# A minibinder against an SRPBCC family protein

The starting design was a 93-residue minibinder, three helices and a short tail, set against an SRPBCC family protein from a Geodermatophilaceae bacterium. All structures and changes in binding came from computation, not experiment.

Target: MSSSRIVSDSIVIDSPPERIFDILADPRQHRLIDGSGALQGTVSGPERLSHGARFGMHMRIGLPYRVTNTVIEYDENRRIAWQHLARHTWRYELEPAADGVRVTESWDWSTSPVARLMEFARFPAKNKNSIRATLIRLKRAAEATRGTEAEPTRGTEAEPG

Starting design: SDRERADRFAAENEAYARELLRRARRYRERIEELEERGEEEDEEEIEALEELREQNIRGARILLAAVARYRETGDIDVVKRALEQVFGLGPAQ

This is the structural model for those sequences.
């Protein structure tokens, strides 16, 4: 019972937290940042997530399938988390950092009734790799949007703290 | 042994598939309850419950088929891949 059942990673993104969170709260943008390679697109859900929102995703690992997620935590520009039938949680947390916004993505399977099945199938290692890949893609997407929106004033954006 | 662990893993996946079917039955019962009330404000919840019910049924079918195939062939990776389909991988999950 003493083992931790959470994997996480963090990255610093040079972007306003609102821009980062807009990507996370828009399920149709998840395909652009998905580090697993399995996400094919959005099947259902609102244009913008909120607490209790449900959203469906079209996935493929060999064969196509669909999953439905429910948003269980939502704090605008700070935290969003969702869960599906296995009761494991994907979570994003945004907090200020000296050089931008620190975004932590985590996968928590401590509440899952099938925690040991996922460990046997090596999901923790696979999801740790997916988390890192997703954070890199999220950084790229958020920072690229910054660069294309306003023909930037470069000197004002890069000096956090 | 590896075979004994794989057999246990398959049996646990089968048990979980049956739990998914029990959840799907509870979703159907809730849907029927809301439909009997006939309130328009419940239509969005009914749709969400139907998606959850379908997800549970599909997940159970995938796991049960994989367990059956493992028992015929001895290939436990079929069950592991089925779990990946049911749970998904990456941040969309």

The binder's first and third helices met a nonpolar target patch comprising Val114, Leu117, Met118, Phe120, Ala121 and Phe123. Its second helix lay along target Val67, Thr68 and Leu85, while the tail's backbone hydrogen-bonded to target Ser36, Asn69, Trp82 and Trp90. Each variant was built on the running best and compared with it. Swapped residues always belong to the binder, and their contact partners to the target.

## Lysine in place of Glu84

Glu84, on the third helix, rested against target Phe123 and formed a salt bridge with Lys126. With lysine there, the design was predicted to bind worse and could not be placed reliably. The swap probably turned an attraction into a repulsion.

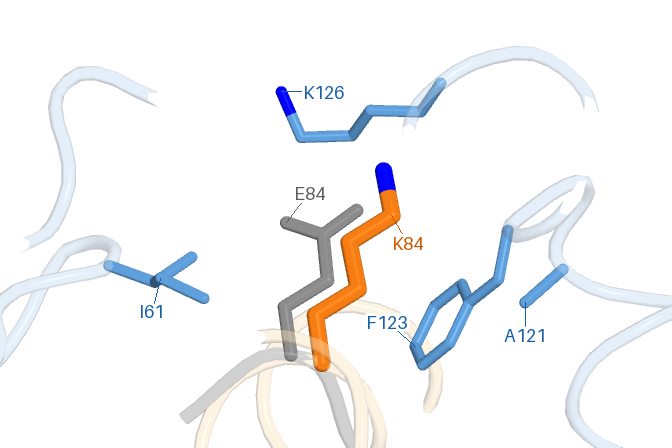
Lysine (orange) in place of Glu84 (gray), with target Ile61, Ala121, Phe123 and Lys126 in blue. Here and below, any dashes link polar atoms that lie close in one sampled model; only those that persist from model to model count as bonds in the text.

## Glutamate in place of Arg58, threonine in place of Pro91

Arg58, on the second helix, grazed target Arg66; Pro91, in the tail, touched Tyr92 and hydrogen-bonded through its backbone to Trp82. The variant ranked worse, and its position was uncertain. Losing proline may have loosened the tail, but neither swap was tested alone.

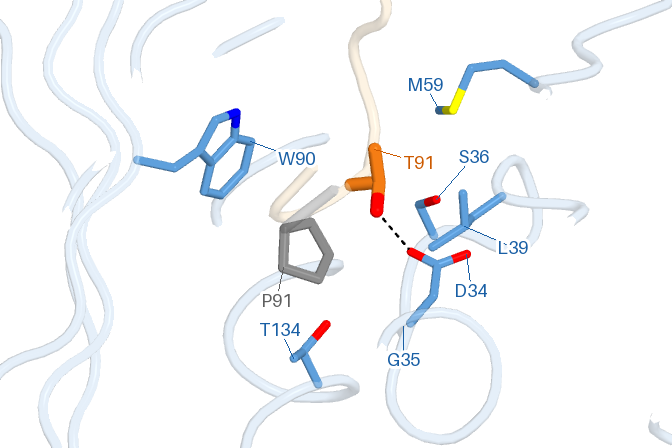
Threonine in place of Pro91, near target Asp34, Ser36, Leu39 and Trp90.

## Tryptophan in place of Gly88

Gly88, where the tail began, lightly brushed target Tyr65, His84 and Phe123. Tryptophan made binding less likely, by the model, and no dependable arrangement emerged. This turn may need glycine's small size or flexibility.

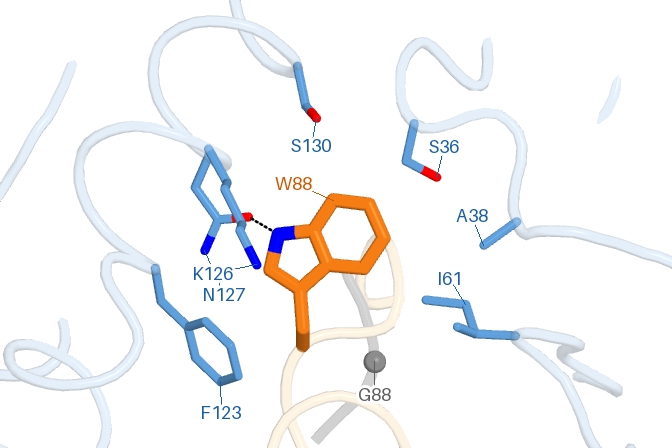
Tryptophan in place of Gly88, near target Ser36, Ile61, Phe123 and Asn127.

## Tyrosine in place of Gln85, histidine in place of Gly90

Gln85, on the third helix, skimmed target Ile61, Leu63 and Tyr65, and the tail's Gly90 made a backbone hydrogen bond to Trp90. Predicted binding was about unchanged, so neither swap was kept. The tyrosine lay against Ile61 and Tyr65; the histidine met Trp90 and Ser130 and hydrogen-bonded to Glu105 and Thr134. The cost of burying polar groups may have offset these contacts.

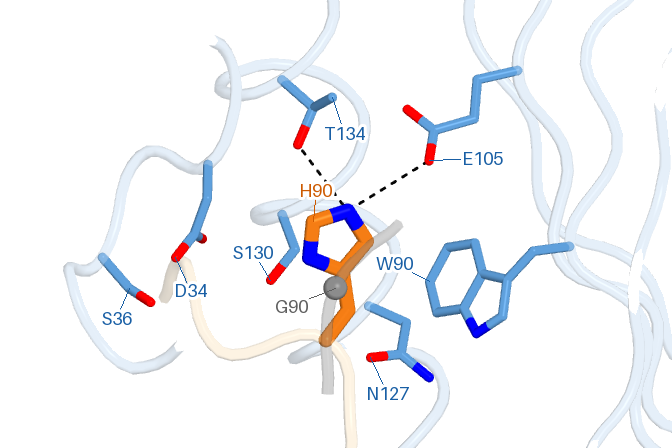
Histidine in place of Gly90, among target Trp90, Glu105, Ser130 and Thr134.

## Tyrosine in place of Glu12

On the first helix, Glu12 leaned on target Leu117. The tyrosine variant was predicted to bind far more weakly and had no trustworthy placement. Added bulk or lost negative charge could be responsible; the old contact alone did not explain so large a drop.

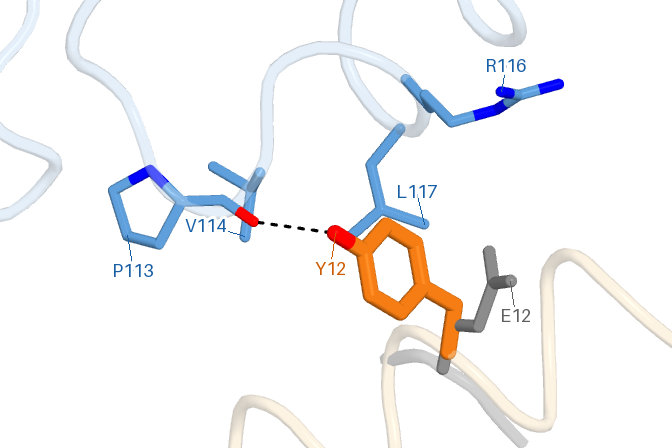
Tyrosine in place of Glu12, beside target Pro113, Val114, Arg116 and Leu117.

## Aspartate in place of Gly90

Gly90, with its backbone bond to target Trp90, was next changed alone. Aspartate ranked worse, leaving the complex's geometry in doubt. Since the larger histidine had been accommodated, albeit alongside another swap, negative charge seemed a likelier cause than size.

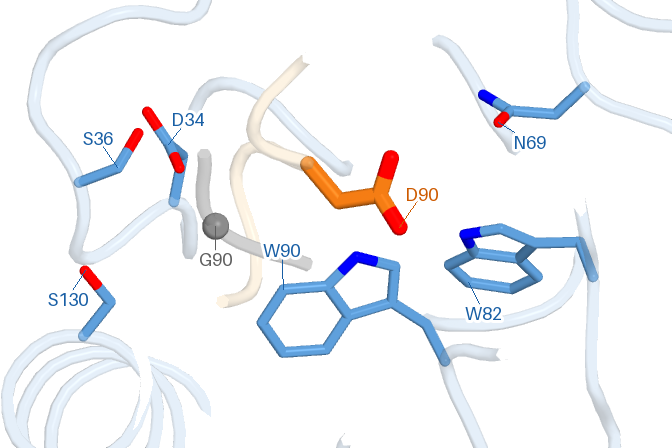
Aspartate in place of Gly90, laid onto the earlier design's pose near target Asp34, Ser36 and Trp90.

## Alanine in place of Arg5, valine in place of Leu89

Arg5, on the first helix, scarcely reached target Phe120; the tail's Leu89 touched Phe123 and made a backbone hydrogen bond to Ser36. The variant ranked about level and was set aside. Alanine met Phe120, and valine kept Phe123 without the Ser36 bond. Small gains and losses may have cancelled.

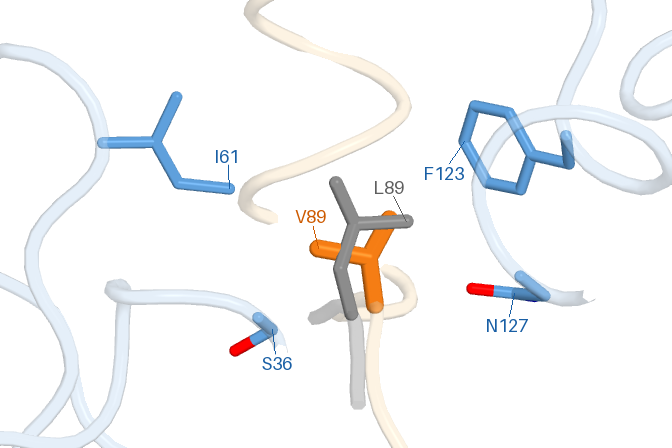
Valine in place of Leu89, near target Ser36, Ile61, Phe123 and Asn127.

## Leucine in place of both Ala6 and Phe87

Ala6, on the first helix, had no lasting target contact. Phe87, ending the third, sat among target Leu85, Ala86, Val114, Met118 and Phe123, its backbone hydrogen-bonded to His84. This variant was predicted to bind far more tightly and became the running best.

Leu6 reached target Phe120. Leu87 retained Val114, Met118 and Phe123, and its backbone bond moved to His88. Wider coverage of the patch or an easier fit at position 87 could explain the gain; this pairing could not separate them.

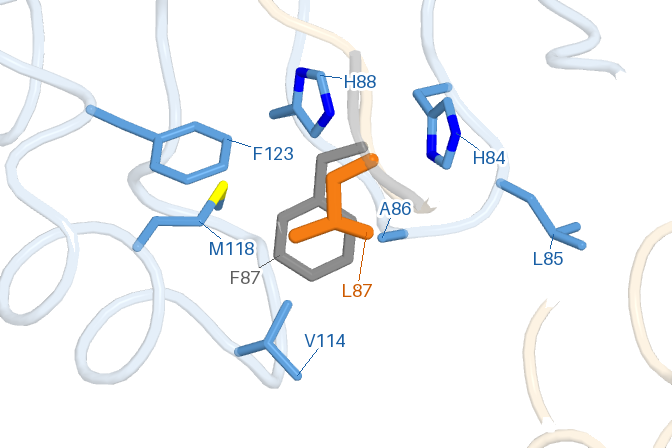
Leucine in place of Phe87, among target His84, His88, Val114, Met118 and Phe123.

## Alanine in place of Gly59

Gly59, within the second helix, made no consistent contact with the target. Alanine was predicted to bind worse. Its methyl group just reached target Tyr65 and Leu85, and although the first helix gained contacts, binder Leu87 lost its bond to His88. The methyl may have nudged closely fitted helices.

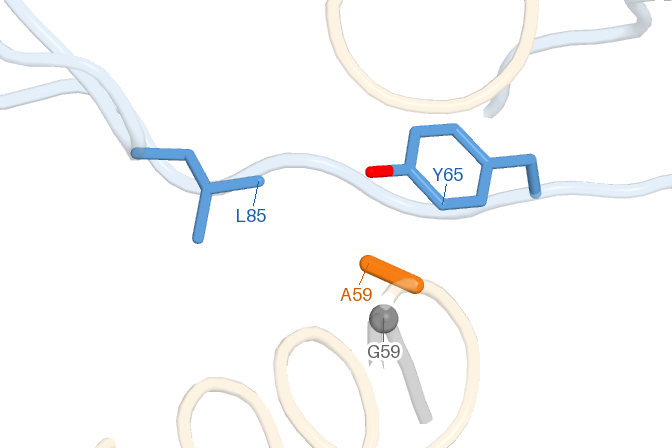
Alanine in place of Gly59, beside target Tyr65 and Leu85.

## Methionine in place of Phe9, tryptophan in place of Ile62

Phe9, on the first helix, covered target Leu117 and Phe120, whereas Ile62, on the second, had no regular partner. Together the swaps ranked far worse. Methionine kept the old contacts and tryptophan found Leu63, but the binder shifted. Its Gln85 gained target Ile61, while Glu12 left Leu117 and Leu87 lost the His88 bond. The bulky tryptophan may have forced the move, though it was not tested alone.

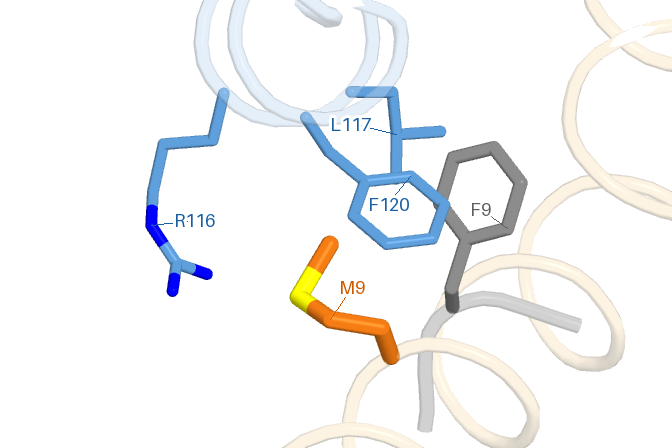
Methionine in place of Phe9, beside target Arg116, Leu117 and Phe120.

## Leucine in place of Lys80

Lys80, on the third helix, lay across target Phe120 and Ala121. Weaker binding was predicted with leucine, which touched only Ala121. Its shape may have suited this spot poorly, but the contacts did not establish why.

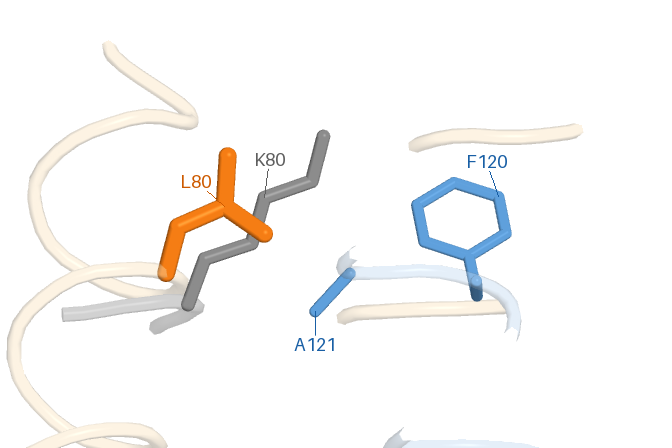
Leucine in place of Lys80, beside target Phe120 and Ala121.

## Arginine in place of Phe9, methionine in place of Asn13

Phe9 rested on target Leu117 and Phe120, and Asn13, a turn along, grazed Leu117. By the model, binding was about as likely as before, and the swaps were dropped. Arginine preserved both contacts despite approaching the positive Arg116, presumably using its hydrocarbon stem; methionine still only brushed Leu117. New contacts from binder Tyr16 and Leu20 may have balanced the loss of the bond to target His88.

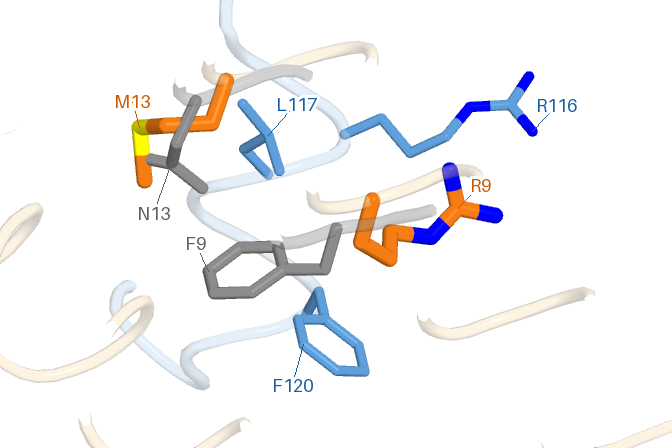
Arginine in place of Phe9 and methionine in place of Asn13, near target Arg116, Leu117 and Phe120.

## Isoleucine in place of Tyr16, tryptophan in place of Asn56

Tyr16, on the first helix, pressed against target Val114, and Asn56, on the second, skimmed Leu85. The variant was far less likely to bind, by the model, and found no convincing position. Removing one ring may have left a gap, or adding the other may have caused crowding.

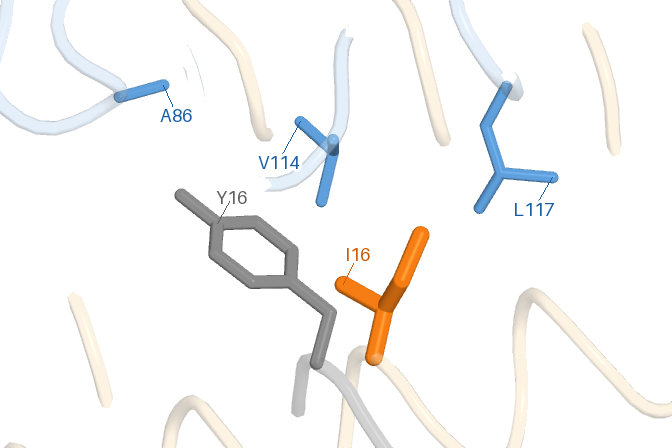
Isoleucine in place of Tyr16, near target Ala86, Val114 and Leu117.

## Phenylalanine in place of Leu87

Leu87 touched target Val114, Met118 and Phe123 and hydrogen-bonded to His88. Restoring phenylalanine while keeping binder Leu6 ranked far worse. The ring regained Leu85 and Ala86, and the backbone bond returned to His84. This isolated Leu87 as important to the earlier gain: phenylalanine touched more of the target, but probably fitted less comfortably.

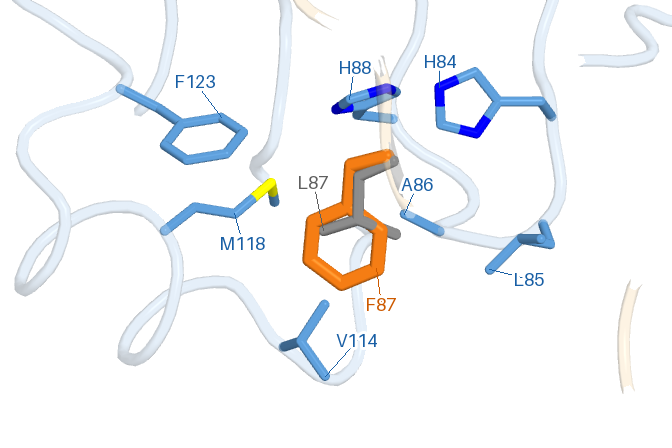
Phenylalanine in place of Leu87, among target His84, Leu85, Ala86, Val114, Met118 and Phe123.

## Serine in place of Leu87, leucine in place of Ala92

Leu87 occupied the same nonpolar site, and the tail's Ala92 now lay against target Asp34. The pair was predicted to bind far worse. Serine made backbone bonds to both His84 and His88 but gave up the nonpolar contacts; the new leucine met His30, Ile33 and Thr134. Emptying the site was a plausible cause, although the tail swap may have contributed.

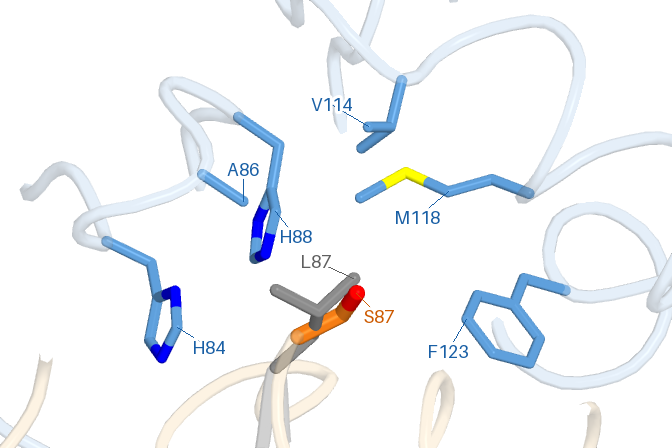
Serine in place of Leu87, among target His84, His88, Val114, Met118 and Phe123.

## Isoleucine in place of Lys80

Lys80 still spanned target Phe120 and Ala121. With isoleucine, the design was predicted to bind better and became the running best. Ile80 touched only Ala121, and binder Ala92 gained target Leu39. Leucine had made the same local contact yet ranked worse, so side-chain shape probably mattered more than simply removing the charge.

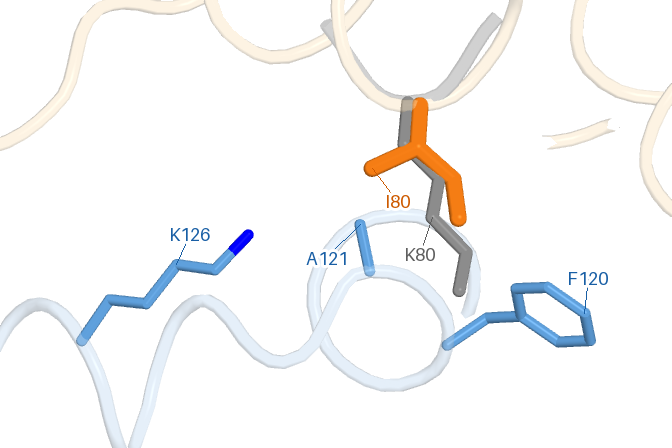
Isoleucine in place of Lys80, near target Phe120, Ala121 and Lys126.

## Phenylalanine in place of Val86

Val86, on the third helix, hydrogen-bonded through its backbone to target His84. Phenylalanine ranked about the same and was not adopted. It kept that bond and added packing against His84 and Leu85, while binder Gln55 replaced Leu52 against target Leu85. The ring may have rearranged the packing without improving it.

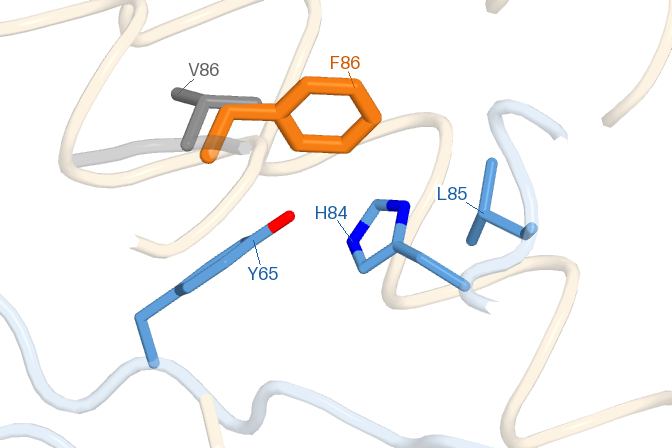
Phenylalanine in place of Val86, beside target Tyr65, His84 and Leu85.

## The final design and what the target wants

The overall best carried leucine in place of Ala6, isoleucine in place of Lys80 and leucine in place of Phe87. It was predicted to bind far better than the start, with a confidently modelled interface.

Final design: SDRERLDRFAAENEAYARELLRRARRYRERIEELEERGEEEDEEEIEALEELREQNIRGARILLAAVARYRETGDIDVVIRALEQVLGLGPAQ

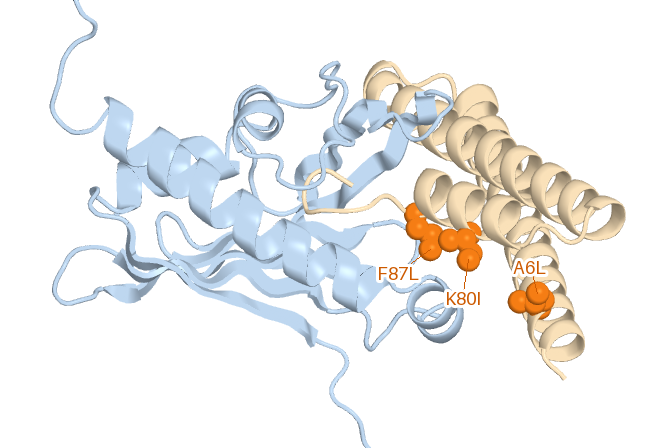
The final complex, with the target pale blue, the binder pale orange and the changed side chains as orange spheres.

The predictions favored well-fitted nonpolar side chains over the target patch from Val114 to Phe123. The clearest preference was for leucine over phenylalanine at binder position 87, followed by isoleucine over lysine or leucine at 80. Binder Leu6, Phe9, Glu12, Tyr16 and Leu83 completed this face, though Leu6 was never shown to help alone. The predictions also favored retaining Glu84 opposite target Lys126, glycine at binder positions 59 and 88, and a tail whose Gly90 and Pro91 made backbone bonds to target Trp90 and Trp82.

They disfavored lysine at binder position 84, aspartate at 90 and tyrosine at 12. Paired swaps also cast doubt on serine at 87 and tryptophan at 56 or 62. Extra contacts repeatedly brought no predicted gain, so fit appeared to matter more than bulk.